Engineer: The serine of the Asp-Ser-Leu motif stands out on this target, a Pseudomonadota acyl carrier protein. What can a nanobody make of the surface around it?

Target: MMSIIEELQPIFRSVFEDTGLIVTREMSANDVENWDSLNHITLIVEIELHTGLTLTTEDLMNLANVGDFIDMLESKGFIPNGAG

Starting nanobody: EVQLVESGGGLVEAGGSLRLSCVASGLTPDIILLAWFRQVPGQEREFVSHIATYLGLTYYADSVKGRFTISRDNAKNAMYLQMNELKPDDTAVYYCAAFEYGSRNPLSAASYAFWGQGTQVTVSS

Modelled complex:
Amino acid sequence: MMSIIEELQPIFRSVFEDTGLIVTREMSANDVENWDSLNHITLIVEIELHTGLTLTTEDLMNLANVGDFIDMLESKGFIPNGAG
Amino acid sequence: EVQLVESGGGLVEAGGSLRLSCVASGLTPDIILLAWFRQVPGQEREFVSHIATYLGLTYYADSVKGRFTISRDNAKNAMYLQMNELKPDDTAVYYCAAFEYGSRNPLSAASYAFWGQGTQVTVSS
Repeated sequence: MMSIIEELQPIFRSVFEDTGLIVTREMSANDVENWDSLNHITLIVEIELHTGLTLTTEDLMNLANVGDFIDMLESKGFIPNGAG
Repeated sequence: EVQLVESGGGLVEAGGSLRLSCVASGLTPDIILLAWFRQVPGQEREFVSHIATYLGLTYYADSVKGRFTISRDNAKNAMYLQMNELKPDDTAVYYCAAFEYGSRNPLSAASYAFWGQGTQVTVSS
């Protein structure tokens, strides 16, 4: 069974150019060297492409960490890839 | 209506510092970046820096990284650009701009829908 974090981890690693990055629910931009405003937008776009969801600014407001982001994706109906 | 008003420009000696301000009003939730661009007459507007309105994340052009610091005061609806170690090549009109979610390229001036009127920075040798 693959978690949402396990499914999204390659995207985080690719966007932040850190192949060893371990994504956790508590992780925030303060924990990642390359998490700047440009890569933040890139991450959102890549996640929209991966999930097929159309995210709005309301969906993205007030997200403090990865856990909040995961919870928002689940609330919009994202289900991890059925392979896992 | 989104309105952006820059201030703080002036004449400064090379090696000196200036702090620019941009007062923003009428920002909608869809405005996700505020940015500084600069322009020398006869050239296109050059990206300087932007800051995310919700998270405060920043990004800088290589030419200013380490010398300039972008910041924001949400309570005052203001964005700032602290410019240290100024060089004659930094001489330009500096513009504040706002970027909407869904626009294409935050490094491209063409992707910004809202602009201030600019403030002149002149760095003498």

Analyst: All structures and outcomes here are predictions, and none comes from an experiment. Numbering runs sequentially along each chain, without an antibody scheme. The binder's CDR2 meets that serine, target Ser37, while CDR1 and CDR3 reach neighbouring helical and loop residues. The best design so far is the template for each round.

Engineer: What does p.Tyr54Phe do in CDR2?

Analyst: The modelled interface holds level, so the template stays. Binder Tyr54 rests against target Met61, whereas Phe only grazes target Leu60. The hydroxyl seems dispensable in this setting.

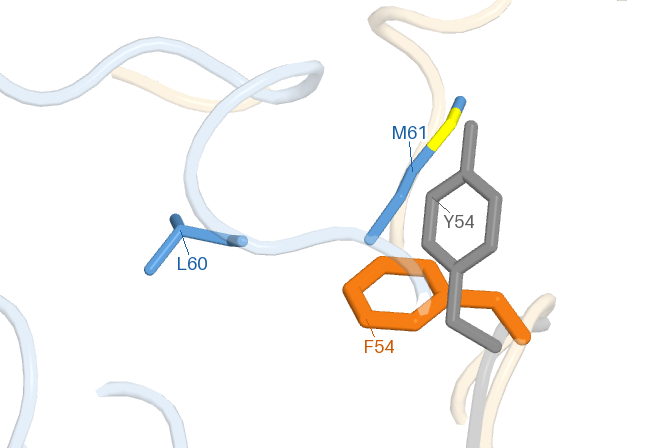
The p.Tyr54Phe swap near target Leu60 and Met61, with the old side chain gray, the new one orange and target residues blue. Throughout, dashed lines are the polar contacts of just the one model drawn; only those that persist from model to model count as bonds in the text.

Engineer: And p.Asp30Glu/p.Leu57Asp?

Analyst: The modelled interface deteriorates sharply. Binder Asp30 in CDR1 hydrogen-bonds to target Thr57, and binder Leu57 in CDR2 covers target Ala29, Asp36, Ser37 and His40. The variant cannot be placed reliably. A carboxylate beside target Asp36 may be repelled, but either swap could be responsible.

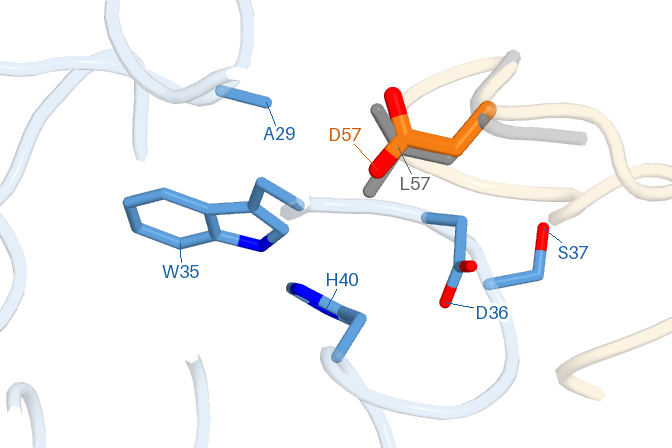
The p.Leu57Asp swap with target Ala29, Trp35, Asp36, Ser37 and His40.

Engineer: How about p.Leu57Ile?

Analyst: There is little change, and Leu stays. Ile keeps target Asp36, Ser37 and His40 but loses Ala29, and binder Thr58 gives up a backbone hydrogen bond to Ser37. A similarly sized hydrophobe apparently suffices.

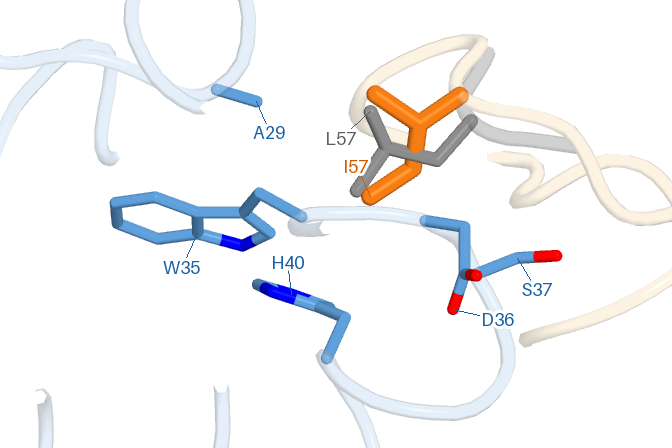
The p.Leu57Ile swap with target Ala29, Trp35, Asp36, Ser37 and His40.

Engineer: What comes of p.Tyr59Arg/p.Phe99Leu?

Analyst: This pair makes the modelled interface deteriorate. Binder Tyr59 in CDR2 lies against target Asp36 and Leu38, its backbone bonding to Ser37, while Phe99 in CDR3 skims target Ile41. The new pose is uncertain. Losing either ring could remove useful nonpolar surface.

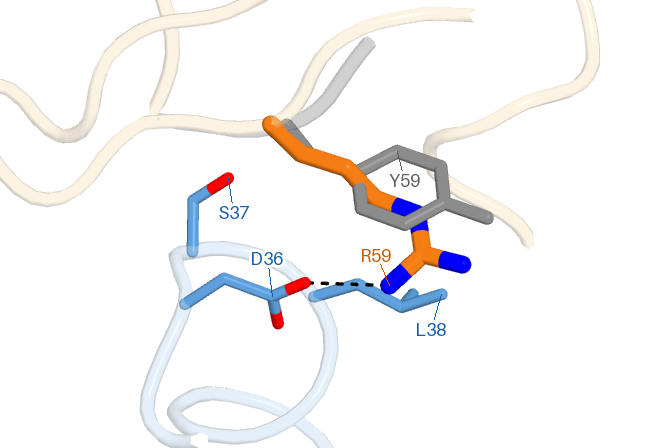
The p.Tyr59Arg swap with target Asp36, Ser37 and Leu38.

Engineer: And p.Tyr101Arg, in CDR3?

Analyst: The modelled interface deteriorates. Binder Tyr101 nestles among target Ile44, Leu55, Thr56, Thr57 and Leu60, hydrogen-bonding to Glu48 and the Leu55 backbone. Arg could in principle pair with Glu48, but no dependable pose emerges. This largely nonpolar patch probably prefers a ring with a polar tip.

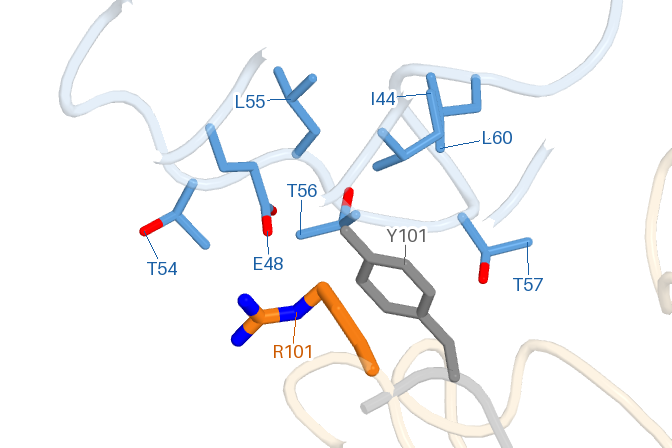
The p.Tyr101Arg swap with target Ile44, Glu48, Leu55, Thr56, Thr57 and Leu60.

Engineer: What about p.Ile32Val in CDR1?

Analyst: It leaves the modelled interface much as it is, and Ile remains. Both side chains touch target Ile41, so the extra carbon seems to matter little.

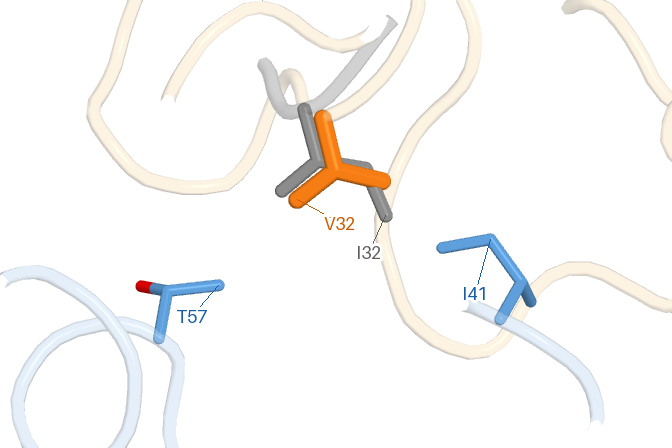
The p.Ile32Val swap with target Ile41 and Thr57.

Engineer: In the same loop, p.Pro29Phe/p.Leu33Asn?

Analyst: Here the modelled interface deteriorates. Binder Pro29 brushes target Thr57 and Met61, and Leu33 leans on target Ile41. The variant's placement is unclear. Removing proline may loosen the loop, or Asn may suit Ile41 poorly.

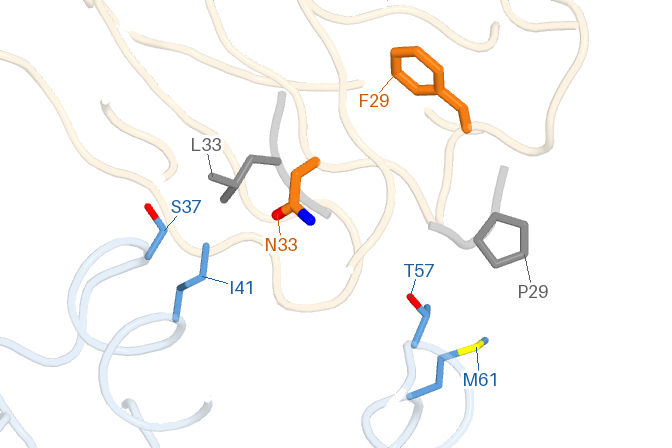
The p.Pro29Phe/p.Leu33Asn swaps with target Ser37, Ile41, Thr57 and Met61.

Engineer: Back in CDR2, p.Thr58Ser?

Analyst: The result is essentially unchanged, so Thr stays. Ser keeps the hydrogen bonds to target Ser37, as expected when the binder's backbone makes them. Elsewhere, binder Asp30 loses its bond to target Thr57 at no evident cost.

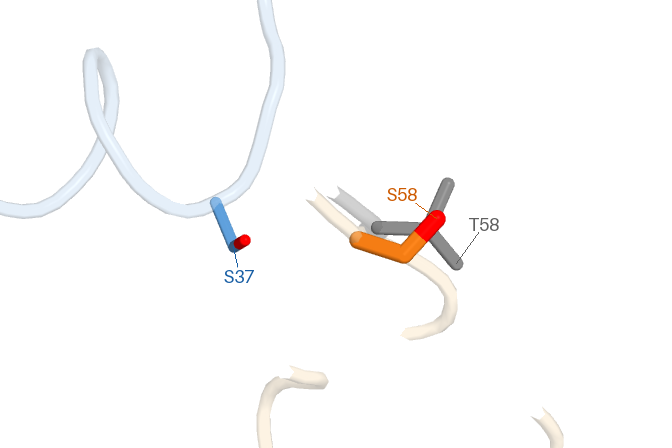
The p.Thr58Ser swap with target Ser37.

Engineer: How does p.Ile32Leu/p.His50Phe fare?

Analyst: The modelled interface deteriorates, with no trustworthy pose. Binder Ile32 contacts target Ile41, while His50 in CDR2 touches target Ser37 and Leu38 and hydrogen-bonds to the serine. Phe cannot make that bond, though the reshaped side chain at 32 may contribute too.

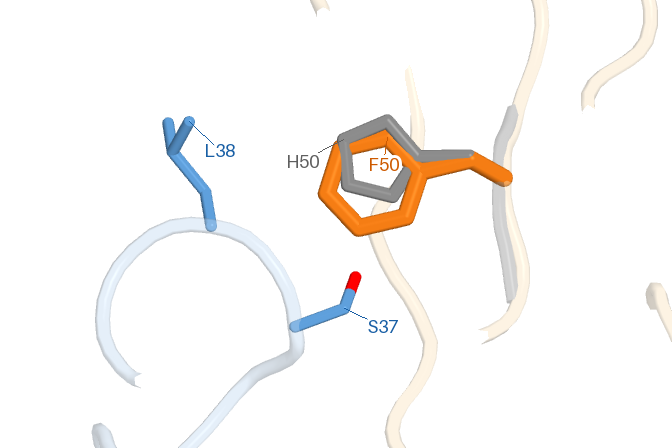
The p.His50Phe swap, laid onto the template's pose, with target Ser37 and Leu38.

Engineer: And p.Leu55Phe/p.Tyr59Asn?

Analyst: Together they make the modelled interface deteriorate. Binder Leu55 in CDR2 sits against target His40, and Tyr59 covers target Asp36 and Leu38. Asn offers less covering surface, but with the pose unresolved and both positions changed, that is only a guess.

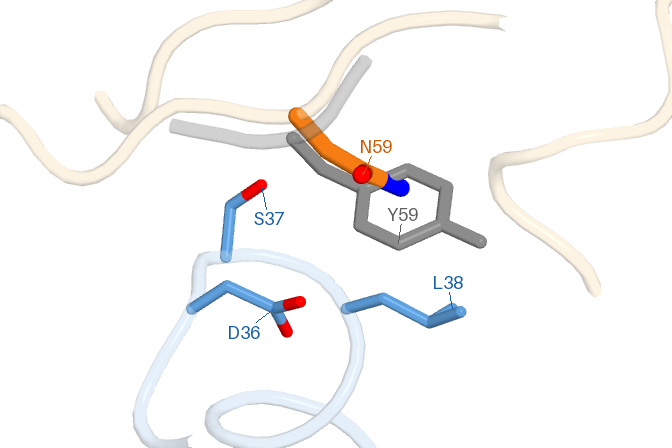
The p.Tyr59Asn swap with target Asp36, Ser37 and Leu38.

Engineer: What of p.Pro29Leu/p.His50Thr?

Analyst: The modelled interface deteriorates, leaving the starting design as the template. The variant settles into no clear position. It may miss the proline's rigidity near target Thr57 and Met61, or the histidine's reach toward target Ser37 and Leu38.

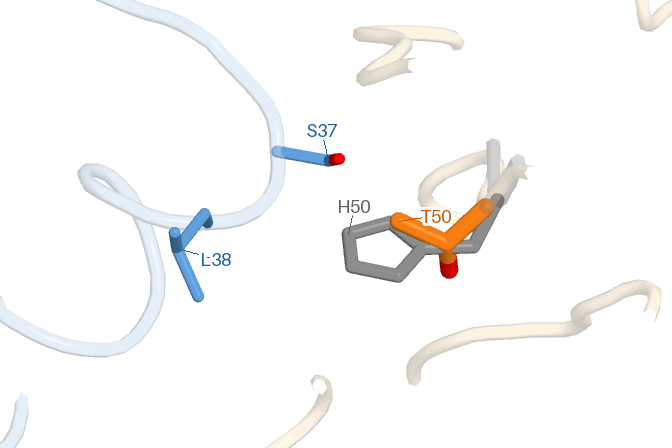
The p.His50Thr swap with target Ser37 and Leu38.

Engineer: And p.Thr58Tyr/p.Leu107Ile?

Analyst: The modelled interface improves, and both swaps enter the template. Binder Tyr58 keeps the backbone bonds to target Ser37, and Ile107 in CDR3 meets target Leu38 as Leu does. Elsewhere, binder Tyr54 gains a hydrogen bond to target His40, and binder Leu57 leaves target Ala29. A subtle repositioning may help, but neither swap can be credited alone.

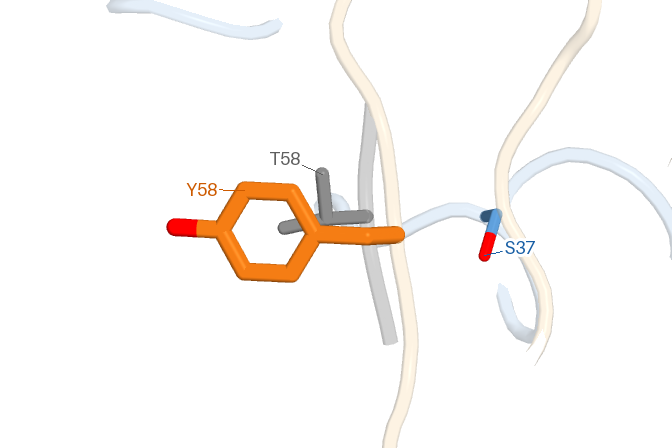
The p.Thr58Tyr swap with target Ser37.

Engineer: From there, p.Leu57Ser?

Analyst: The modelled interface deteriorates severely. In this template, binder Leu57 spans target Trp35, Asp36, Ser37 and His40, whereas the Ser variant has no reliable placement. Since Ile is tolerated and the Asp-containing pair is not, the position probably needs nonpolar bulk.

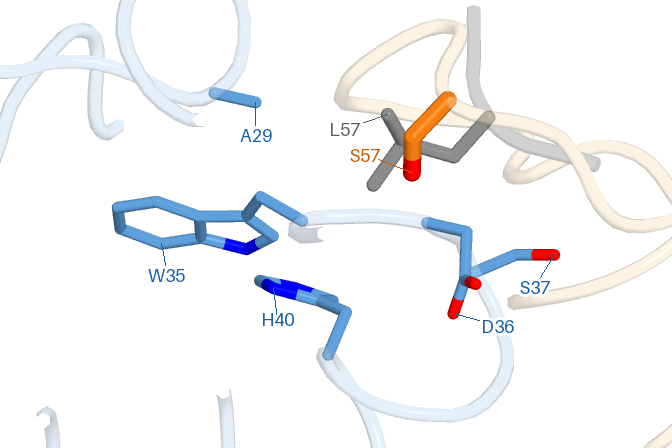
The p.Leu57Ser swap with target Ala29, Trp35, Asp36, Ser37 and His40.

Engineer: What happens with p.Leu55Phe/p.Tyr58Gly?

Analyst: A steep deterioration of the modelled interface follows, and the pose becomes doubtful. Binder Leu55 contacts target His40, and Tyr58 holds target Ser37 through its backbone. Gly retains those backbone atoms but may make the strand too flexible. Phe55 appears in both setbacks that involve this position, so it is also a suspect.

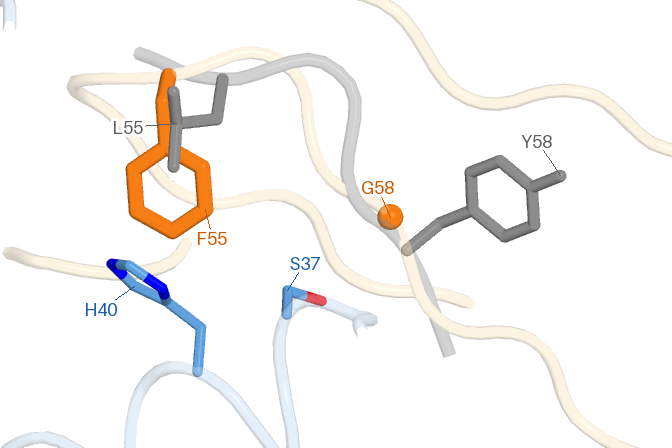
The p.Leu55Phe/p.Tyr58Gly swaps with target Ser37 and His40.

Engineer: And p.Tyr54Leu?

Analyst: With Leu, the modelled interface deteriorates. Binder Tyr54 here bonds to target His40 and rests on Met61, while Leu loses the bond and hardly reaches Met61. Given Phe's neutral result on the earlier template, the ring may matter as well.

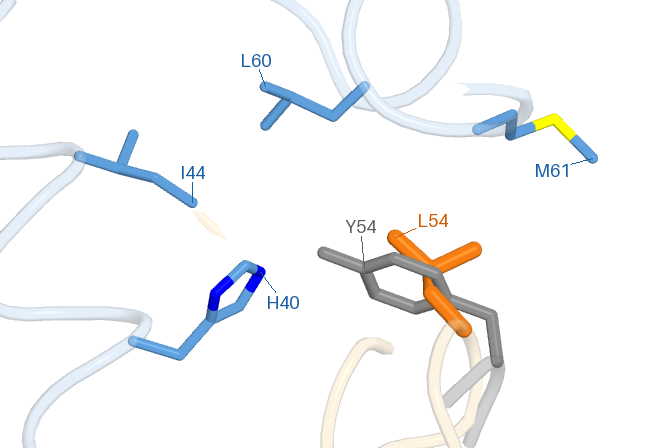
The p.Tyr54Leu swap with target His40, Ile44, Leu60 and Met61.

Engineer: How about p.Leu55Tyr/p.Phe99Trp?

Analyst: This pair improves the modelled interface and is carried forward. Binder Tyr55 keeps the contact with target His40 and adds a hydrogen bond to the target Leu60 backbone, which neither Leu nor Phe could supply. The larger Trp99 reaches target Ile41, where Phe has no steady contact. Either could account for the gain, which comes despite binder Tyr54 losing its bond to His40.

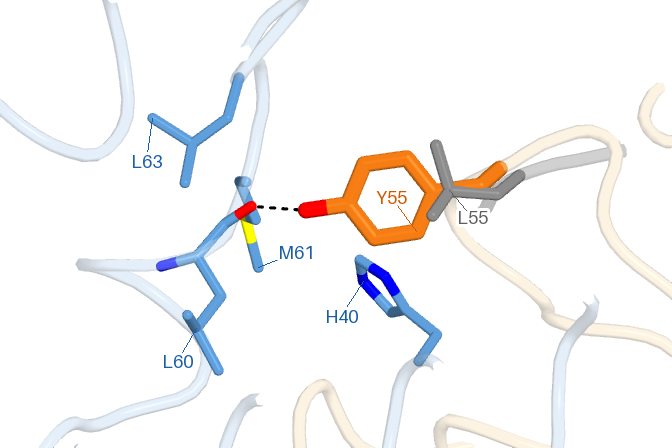
The p.Leu55Tyr swap with target His40, Leu60, Met61 and Leu63.

Engineer: What does p.His50Thr do alone?

Analyst: The modelled interface deteriorates drastically. Thr still hydrogen-bonds to target Ser37, but histidine's contact with target Leu38 disappears, as does a backbone bond from binder Tyr58 to Ser37. A polar group alone is apparently insufficient, and the ring's size probably counts too.

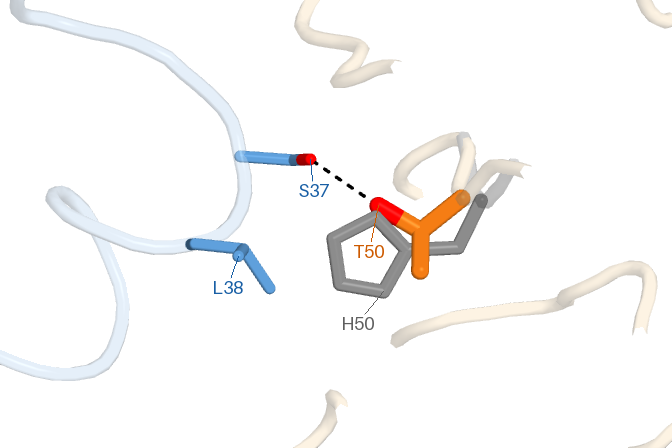
The p.His50Thr swap with target Ser37 and Leu38.

Engineer: And p.Ala52Asp, in CDR2?

Analyst: The modelled interface improves, and Asp joins the template. Binder Ala52 has no lasting target contact, and Asp only brushes target Ser37 and His40, which hardly explains the gain. However, binder His50 regains close contact with Ser37, and Tyr55 adds bonds to the target backbone at Asn62 and Leu63. Asp may act indirectly by settling the loop.

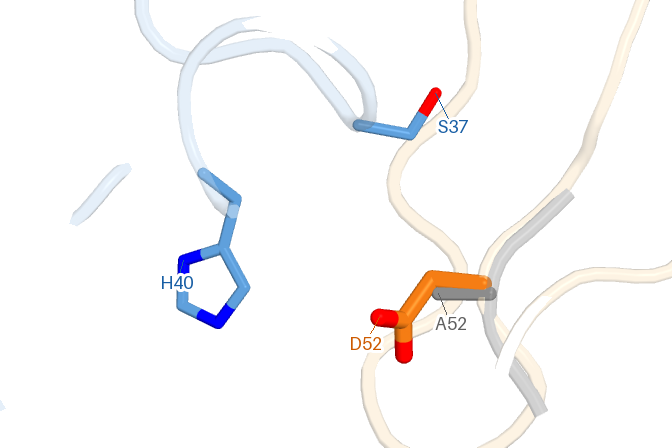
The p.Ala52Asp swap with target Ser37 and His40.

Engineer: Which design is best overall?

Analyst: The one carrying p.Ala52Asp/p.Leu55Tyr/p.Thr58Tyr/p.Phe99Trp/p.Leu107Ile. Its modelled interface improves greatly on the start and is predicted with confidence.

Final nanobody: EVQLVESGGGLVEAGGSLRLSCVASGLTPDIILLAWFRQVPGQEREFVSHIDTYYGLYYYADSVKGRFTISRDNAKNAMYLQMNELKPDDTAVYYCAAWEYGSRNPISAASYAFWGQGTQVTVSS

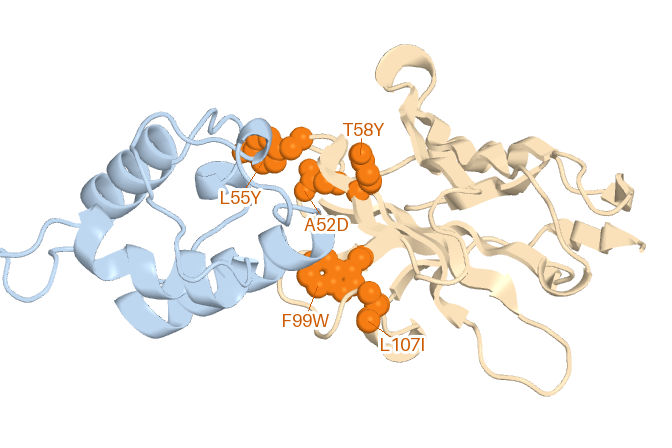
The final complex, with the target pale blue, the binder pale orange and side chains that differ from the start as orange spheres.

Engineer: So what does this target want from a binder?

Analyst: The predictions favor surrounding target Ser37 with backbone hydrogen bonds from binder positions 58 and 59, a histidine at 50 and a bulky aliphatic residue at 57, with Asp nearby at 52. They favor binder Tyr101 between target Ile44, Glu48 and Leu60, and an aromatic at binder 54 near target Met61.

With less certainty about individual contributions, they favor binder Tyr55 bonding to the target's backbone at Leu60, Asn62 and Leu63. The same goes for nonpolar cover from binder Ile32 and Trp99 on target Ile41, and from Tyr59, Pro106 and Ile107 on target Leu38.

On the binder, they argue against Ser at 57, Thr at 50, Leu at 54 and Arg at 101. Asp at 57, Gly at 58, Phe at 50 or 55, and replacements of Pro29, Leu33 or Tyr59 are suspect, though seen only in paired swaps.